Student: How does a nanobody grip a site where greasy strand residues lie beside acidic side chains and loop tyrosines? The target is a DUF1934 domain-containing protein from a Tissierellia bacterium.

Target sequence: MKSKVLIHMETVFDKNGEFEDRMVFFTEGEMEKCAGAYCYHYDESALYPSSEELVGMLEIGDGYVTRSVSGMESYVMHFREHHRDRVVLDSDYGPLKLTLLTEKIDSNLVEGLGKVKLTYQVIFAQTNKMMNEITITIEGQKQ

Starting nanobody: QVQLQESGGGLVQAGGSLRLSCAASGNIFSLLVMGWYRQAPGKEREFVAAITYEGSTKYADSVKGRFTISRDNAKNTVYLQMNSLKPEDTAVYYCASGRKRYWGQGTQVTVSS

Predicted complex (target, then binder):
């Protein structure tokens, strides 16, 4: 049982840091309830100017968010307060290893609609760190 | 929003040198690996070199020992020093980042014999 939704994601990279930047993304997606959580999928390639086809997926449950990308590239990011997640990204150099440390999840969803805010550190190149924040807003729309 | 702009291309005689630059703007997460690719007429775009934020490098076999990639993280600028150029190096050279999600417009390199 899938419902149409409008997904807004605003990402602040390197929050309050030297290279702070923002990315804002709006898309239509589909929502369904899955095993005690809400699952969403949408066209991830719309985030980028490239022509690669990528499917974005979110799973939002009690105390966690999982963000996945699949297609020409595949990876999964697991967010849960105080959880460390290791993510490996492909590149033409070779694998890039990142550690994500979730600092806070503020979730205000009713039947899968509403707002979720994630605050997390990205640890890369051994000791480099940046603080990121994603605000995800999910609105229903008629089918 | 990531933007990439190449410069430094031109016409050079075989055996000569050129230095390409790629000025980048945008979030540093999307700039963790930056690279150079090239496309000759009638051929597919091919990998030339890549560099990580910490300075680790990888090269295509065809350019190893002749080309050097480097970066200045304070300026978000990546360079390609091309020495001992051959006519086979003639191509449009593209800067790429974000694991090939972002591309510059390209700069022409022409090596005459």
């Amino acid at each position: 049982m899938k419902s149409k939704v409008l997904i807004h994601m605003e990402t602040v990279f390197d929050k309050n840091g030297e290279f702070e930047d923002r990315m804002v993304f709006f898309t239509e997606g589909e929502m369904e309830k899955c095993a005690g959580a809400y699952c969403y999928h949408y066209d991830e390639s719309a985030l980028y100017p490239s022509s690669e086809e990528l499917v974005g997926m979110l799973e939002i449950g009690d105390g966690y968010v999982t963000r996945s990308v699949s297609g020409m590239e595949s990876y999964v990011m697991h967010f849960r307060e105080h959880h460390r997640d290791r993510v490996v990204l492909d590149s033409d150099y070779g694998p890039l290893k990142l550690t994500l440390l979730t600092e806070k999840i503020d979730s205000n969803l009713v039947e899968g609609l509403g707002k979720v805010k994630l605050t997390y550190q990205v640890i890369f190149a051994q000791t480099n760190k940046m603080m990121n924040e994603i605000t995800i807003t999910i609105e229903g729309q008629k089918q | 929003q990531v933007q990439l702009q190449e410069s430094g291309g031109g016409l050079v005689q075989a055996g000569g040198s050129l230095r390409l630059s790629c000025a980048a703007s945008g979030n540093i997460f999307s700039l963790l690996v930056m690279g150079w690719y090239r496309q000759a007429p009638g051929k597919e775009r091919e990998f030339v070199a890549a560099i990580t934020y910490e300075g680790s490098t990888k090269y295509a076999d065809s350019v190893k020992g002749r080309f050097t990639i480097s970066r200045d993280n304070a300026k978000n600028t990546v360079y390609l020093q091309m020495n001992s150029l051959k006519p086979e190096d003639t191509a449009v050279y593209y800067c790429a980042s974000g694991r090939k999600r972002y591309w510059g417009q390209g700069t022409q390199v022409t090596v005459s014999s």

Tutor: It has to cover nonpolar surface while giving partners to any charges it buries. Every structure here is a computed model, and every outcome a prediction from such models, with nothing measured. Numbering is sequential along each chain, without an antibody scheme, and substitutions are always in the binder.

Student: What does R99W in CDR3 do?

Tutor: Computed binding goes down. The arginine forms a salt bridge with target E73, hydrogen-bonds to the D90 backbone and lies against L89 and S91. Tryptophan touches target Y48, L89 and L96 in a shifted pose, but that packing apparently cannot repay the lost polar bonds. The starting design remains the incumbent, our best so far.

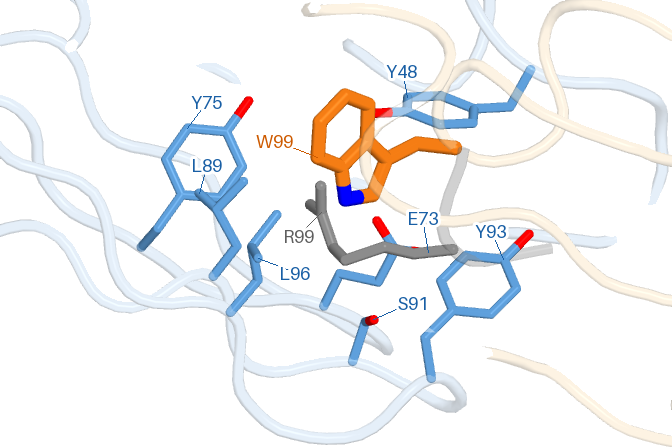
R99W is shown with the old side chain gray, the new one orange and target residues, including Y48, E73, L89 and L96, blue. Throughout, dashed lines are the polar contacts of just the one model drawn; the text goes by what most predictions agree on, which may be fewer bonds.

Student: And G26L, in CDR1?

Tutor: This variant comes out ahead in the prediction and becomes the incumbent. Glycine and leucine both only graze target D21, so the contacts don't explain the gain. Leucine may restrict a flexible loop, but that is conjecture.

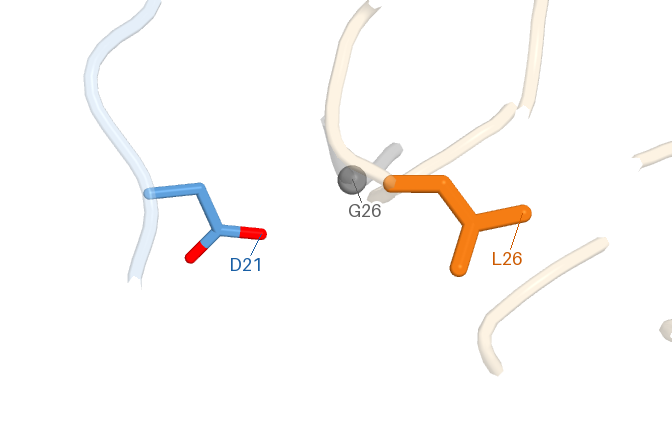
G26L is shown beside target D21.

Student: What about R99K, which keeps the charge?

Tutor: It is predicted to impair binding severely. Lysine still touches target E73, but the salt bridge, the bond to D90 and the packing against L89 and S91 disappear. Charge alone seems insufficient: arginine's longer reach and flat, hydrogen-bonding tip probably matter.

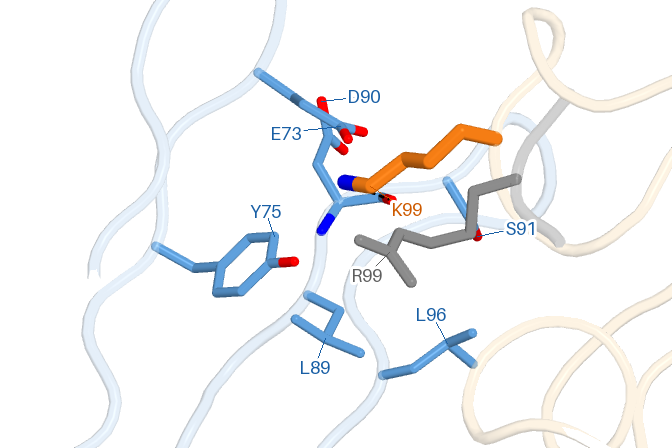
R99K appears with target E73, L89, D90 and S91.

Student: How does I28D in CDR1 fare?

Tutor: It falls far behind in the prediction. In the incumbent, the isoleucine rests on target F124 and M130. Aspartate meets target F13 instead, while binder N27 loses its packing on target D21, and binder F29 leaves F13. A carboxylate is probably costly to pull from water onto this oily surface.

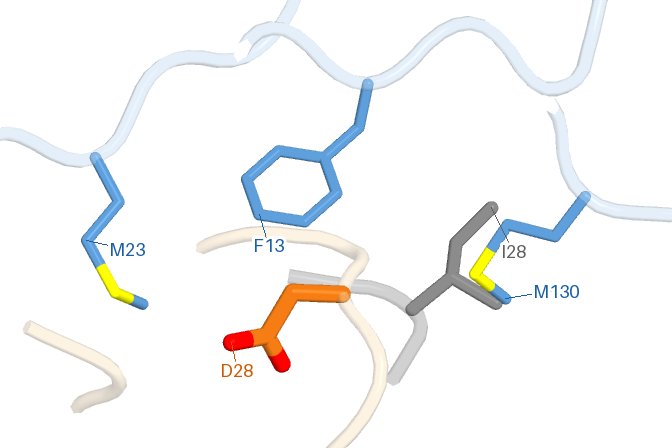
I28D is shown near target F13, M23 and M130, with the old binder laid onto the new pose.

Student: What happens with T57Y in CDR2?

Tutor: Computed binding drops sharply. Either side chain merely brushes target Y93, so the local contacts offer no explanation. Elsewhere, binder R99 loses its hydrogen bond to the target's D90 backbone, which may signal an indirect effect.

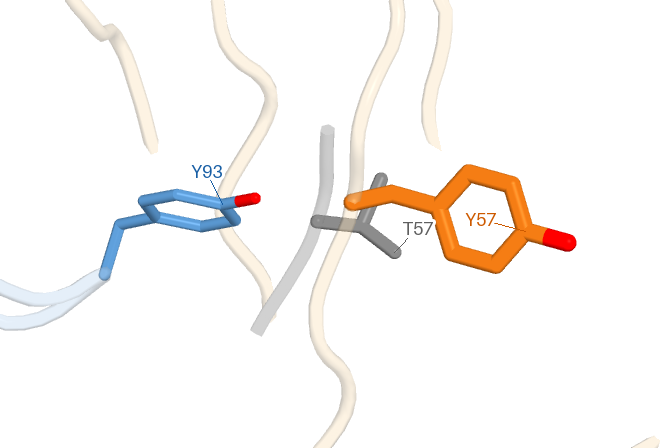
T57Y is drawn with target Y93.

Student: Suppose position 26 changes again, with L26Y?

Tutor: That is inferior to leucine by the score. Tyrosine gains contact with target F19 and a backbone hydrogen bond to D21, but the pose shifts. Although binder I28 and L31 find new packing, binder F29 leaves target F13 and L98. The rearrangement may cost more than it adds, and L26 stays.

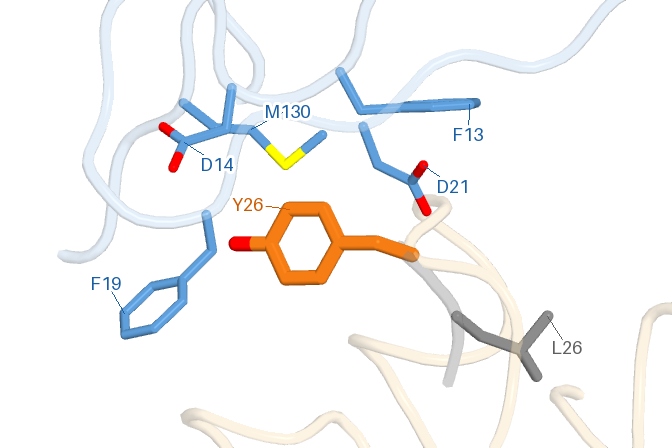
L26Y appears among target F13, F19, D21 and M130.

Student: And Y102D, in CDR3?

Tutor: It comes out behind in the prediction. The tyrosine lies against target loop residues Y48 and P49, whereas aspartate scarcely reaches Y48, and the binder adopts a different pose. Packing against those rings plausibly helps position CDR3.

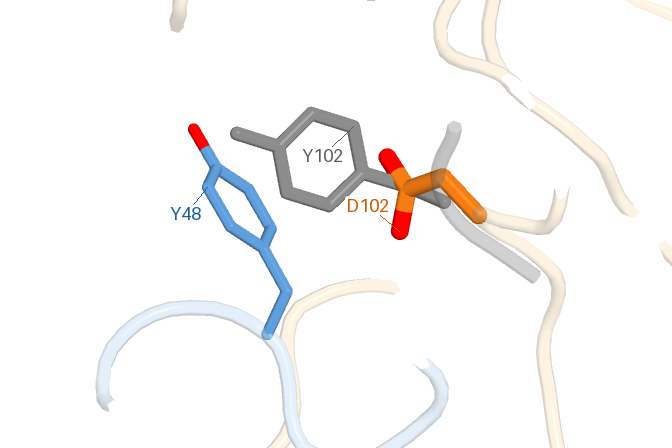
Y102D is shown by target Y48, with the old binder superimposed on the new pose.

Student: What does T52W do in CDR2?

Tutor: Computed binding goes down steeply. The threonine sits against target Y93, as do binder A50, S56 and K58. With tryptophan there is no reliable model of the complex, so its contacts are unknown. The large ring may not fit among those neighbours.

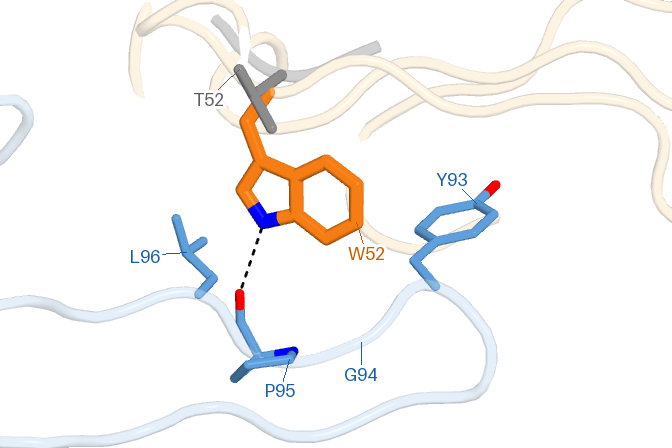
T52W is drawn with target Y93, G94, P95 and L96.

Student: How about the adjacent substitution, Y53D?

Tutor: The variant is far inferior by the score. Tyrosine covers target F124 and N128, while aspartate only skims F124 and A125. The pose also moves, taking binder F29 off target F13 and L98. A short, charged group is presumably a poor replacement for a ring on this strand surface.

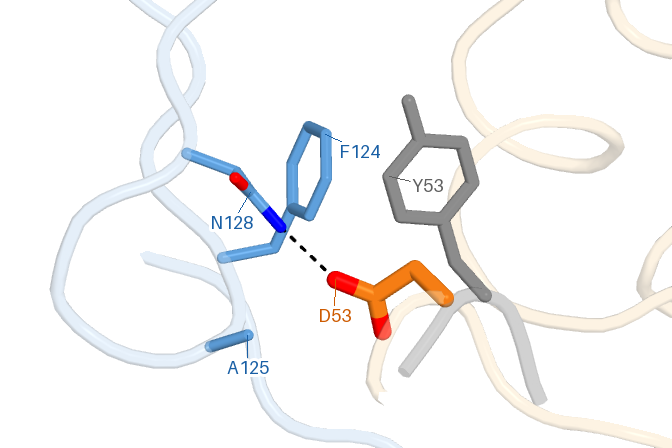
Y53D appears beside target F124, A125 and N128.

Student: What is predicted for N27W in CDR1?

Tutor: A large fall in computed binding. Asparagine fits against target F13 and D21, but the tryptophan variant cannot be placed with confidence. Excess bulk is a possible reason, though there are no trustworthy new contacts to confirm it.

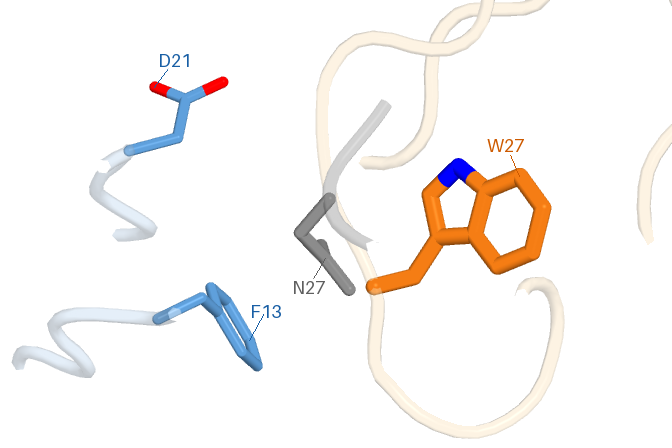
N27W is shown with target F13 and D21.

Student: And R101F, in CDR3?

Tutor: It is predicted to impair binding greatly. Arginine both lies against target Y48 and forms a salt bridge with E73. Phenylalanine does neither and meets target M23, while binder R99, K100 and Y102 each lose some packing. The salt bridge may help hold the whole loop in place.

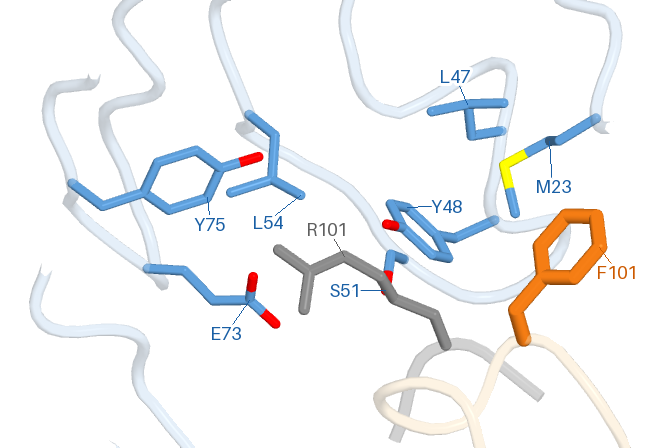
R101F is drawn among target M23, Y48, L54 and E73.

Student: What about N27S?

Tutor: It comes out far behind in the prediction. Serine keeps the contact with target F13 but loses D21, perhaps because it is too short. Farther away, binder R99 loses its hold on target D90 and S91, so the damage may not be purely local.

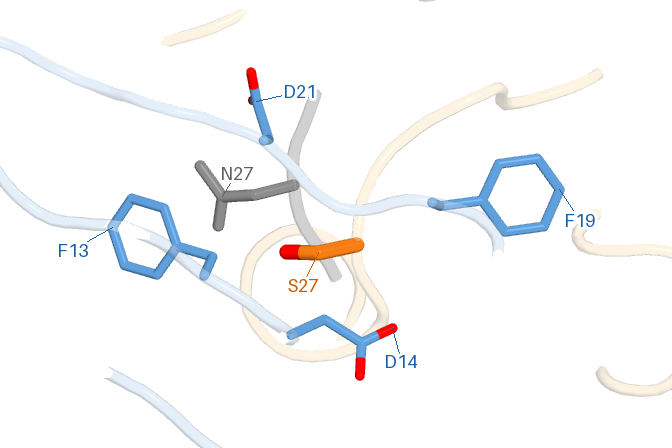
N27S appears with target F13, F19 and D21.

Student: How does Y102F compare, with just the hydroxyl removed?

Tutor: Computed binding goes down by a wide margin. Phenylalanine keeps target Y48 but loses P49, and the binder's CDR1 contacts rearrange. Both replacements at this position give up P49, suggesting that contact matters. The contacts don't explain why this modest substitution costs more than aspartate.

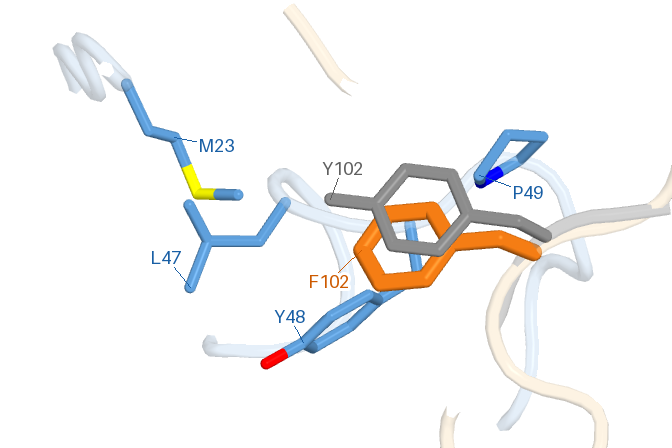
Y102F is shown near target Y48 and P49.

Student: What follows from F29L in CDR1?

Tutor: It is predicted to improve binding, and joins G26L in the incumbent. Phenylalanine touches target F13, L98 and M130, and leucine retains F13 and M130. Meanwhile binder Y53 gains target A125, and binder R99 gains target L96. A smaller hydrophobic side chain may let the other loops settle closer.

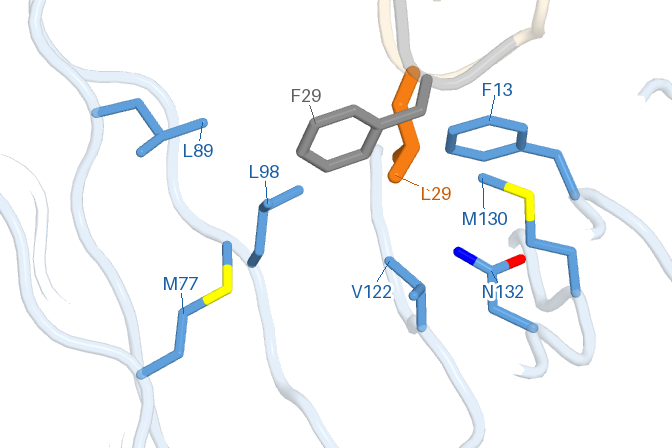
F29L is drawn among target F13, L98, V122 and M130.

Student: And L32F, in the same loop?

Tutor: That variant is far inferior to the new incumbent by the score. Leucine nestles against target L98 and F124. Phenylalanine leaves the pose uncertain, so we can only suspect that its rigid ring is too large for the space.

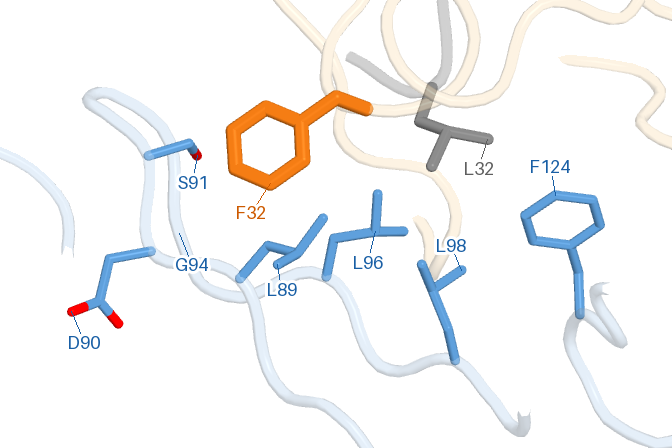
L32F appears with target L89, L96, L98 and F124.

Student: What does R101F do now that F29L is present?

Tutor: Computed binding again falls heavily. Here arginine has its contact with target Y48, its salt bridge to E73 and a backbone-to-backbone hydrogen bond with S50. Phenylalanine lies against target Y48, L54 and M72 but loses both polar links. In either background, nonpolar contact seems unable to replace the charge pairing.

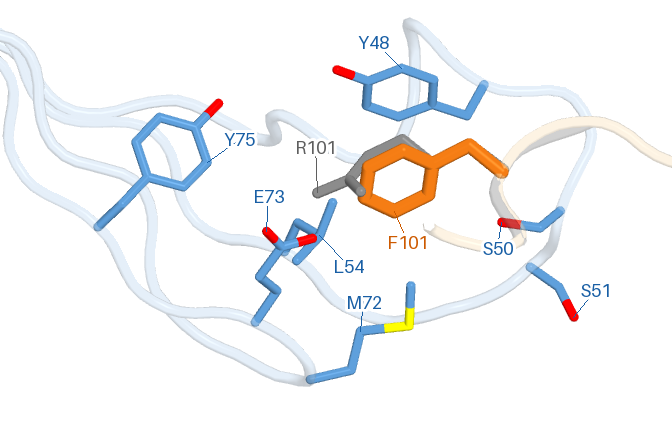
R101F is shown with target Y48, S50, L54, M72 and E73.

Student: And N27H?

Tutor: Computed binding is essentially unchanged, so the incumbent keeps asparagine. Histidine preserves packing on target F13 and D21 and adds M23, but lacks the backbone hydrogen bond to D21. Taken with serine and tryptophan, this suggests that a medium-sized polar residue suits the position.

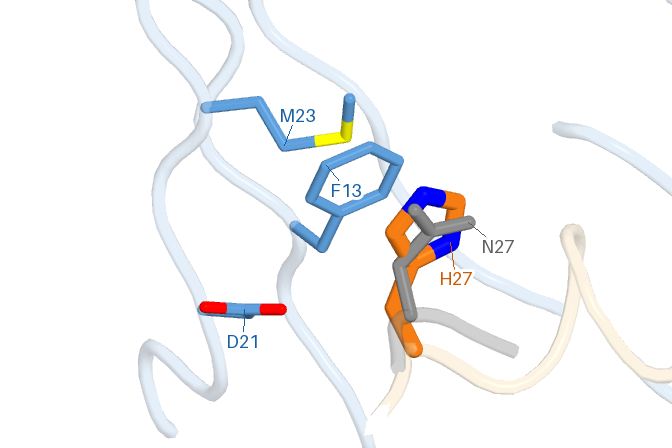
N27H is drawn beside target F13, D21 and M23.

Student: Which design is best overall?

Tutor: The one carrying G26L and F29L. It comes out far ahead of the start in the prediction, with a confidently modelled interface.

Final sequence: QVQLQESGGGLVQAGGSLRLSCAASLNILSLLVMGWYRQAPGKEREFVAAITYEGSTKYADSVKGRFTISRDNAKNTVYLQMNSLKPEDTAVYYCASGRKRYWGQGTQVTVSS

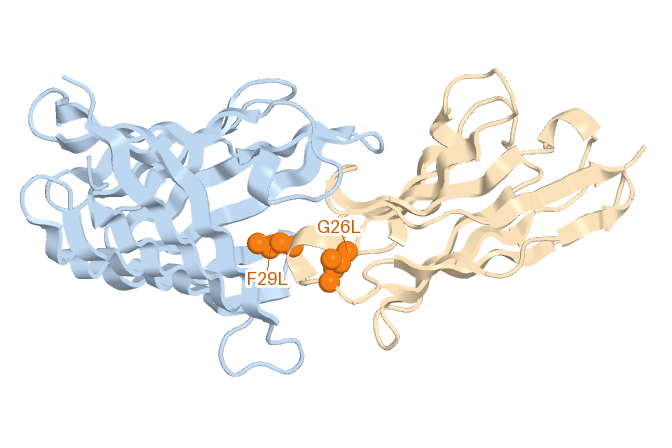
The whole final complex shows the target in pale blue and the binder in pale orange, with the substituted side chains L26 and L29 as orange spheres.

Student: So what does this target want from a binder?

Tutor: At the acidic residues, the predictions favor arginines at binder 99 and 101, both paired with target E73. Binder Y37, K58 and K100 engage target D92, though no variant tests them. On the nonpolar strand surface around target F13, L98, F124 and M130, they favor aliphatic I28, L29 and L32, together with the ring of Y53. They also prefer tyrosine at binder 102 against target Y48 and P49, asparagine or histidine at 27 and, for unclear reasons, leucine at 26.

They disfavor aspartate at binder 28, 53 or 102, lysine or tryptophan at 99, phenylalanine at 101 or 102, and serine or tryptophan at 27. Larger rings at 32, 52 and 57 also lower computed binding. Overall, the predictions favor keeping the charge pairs intact and covering the greasy surface with side chains that fit, without adding bulk for its own sake.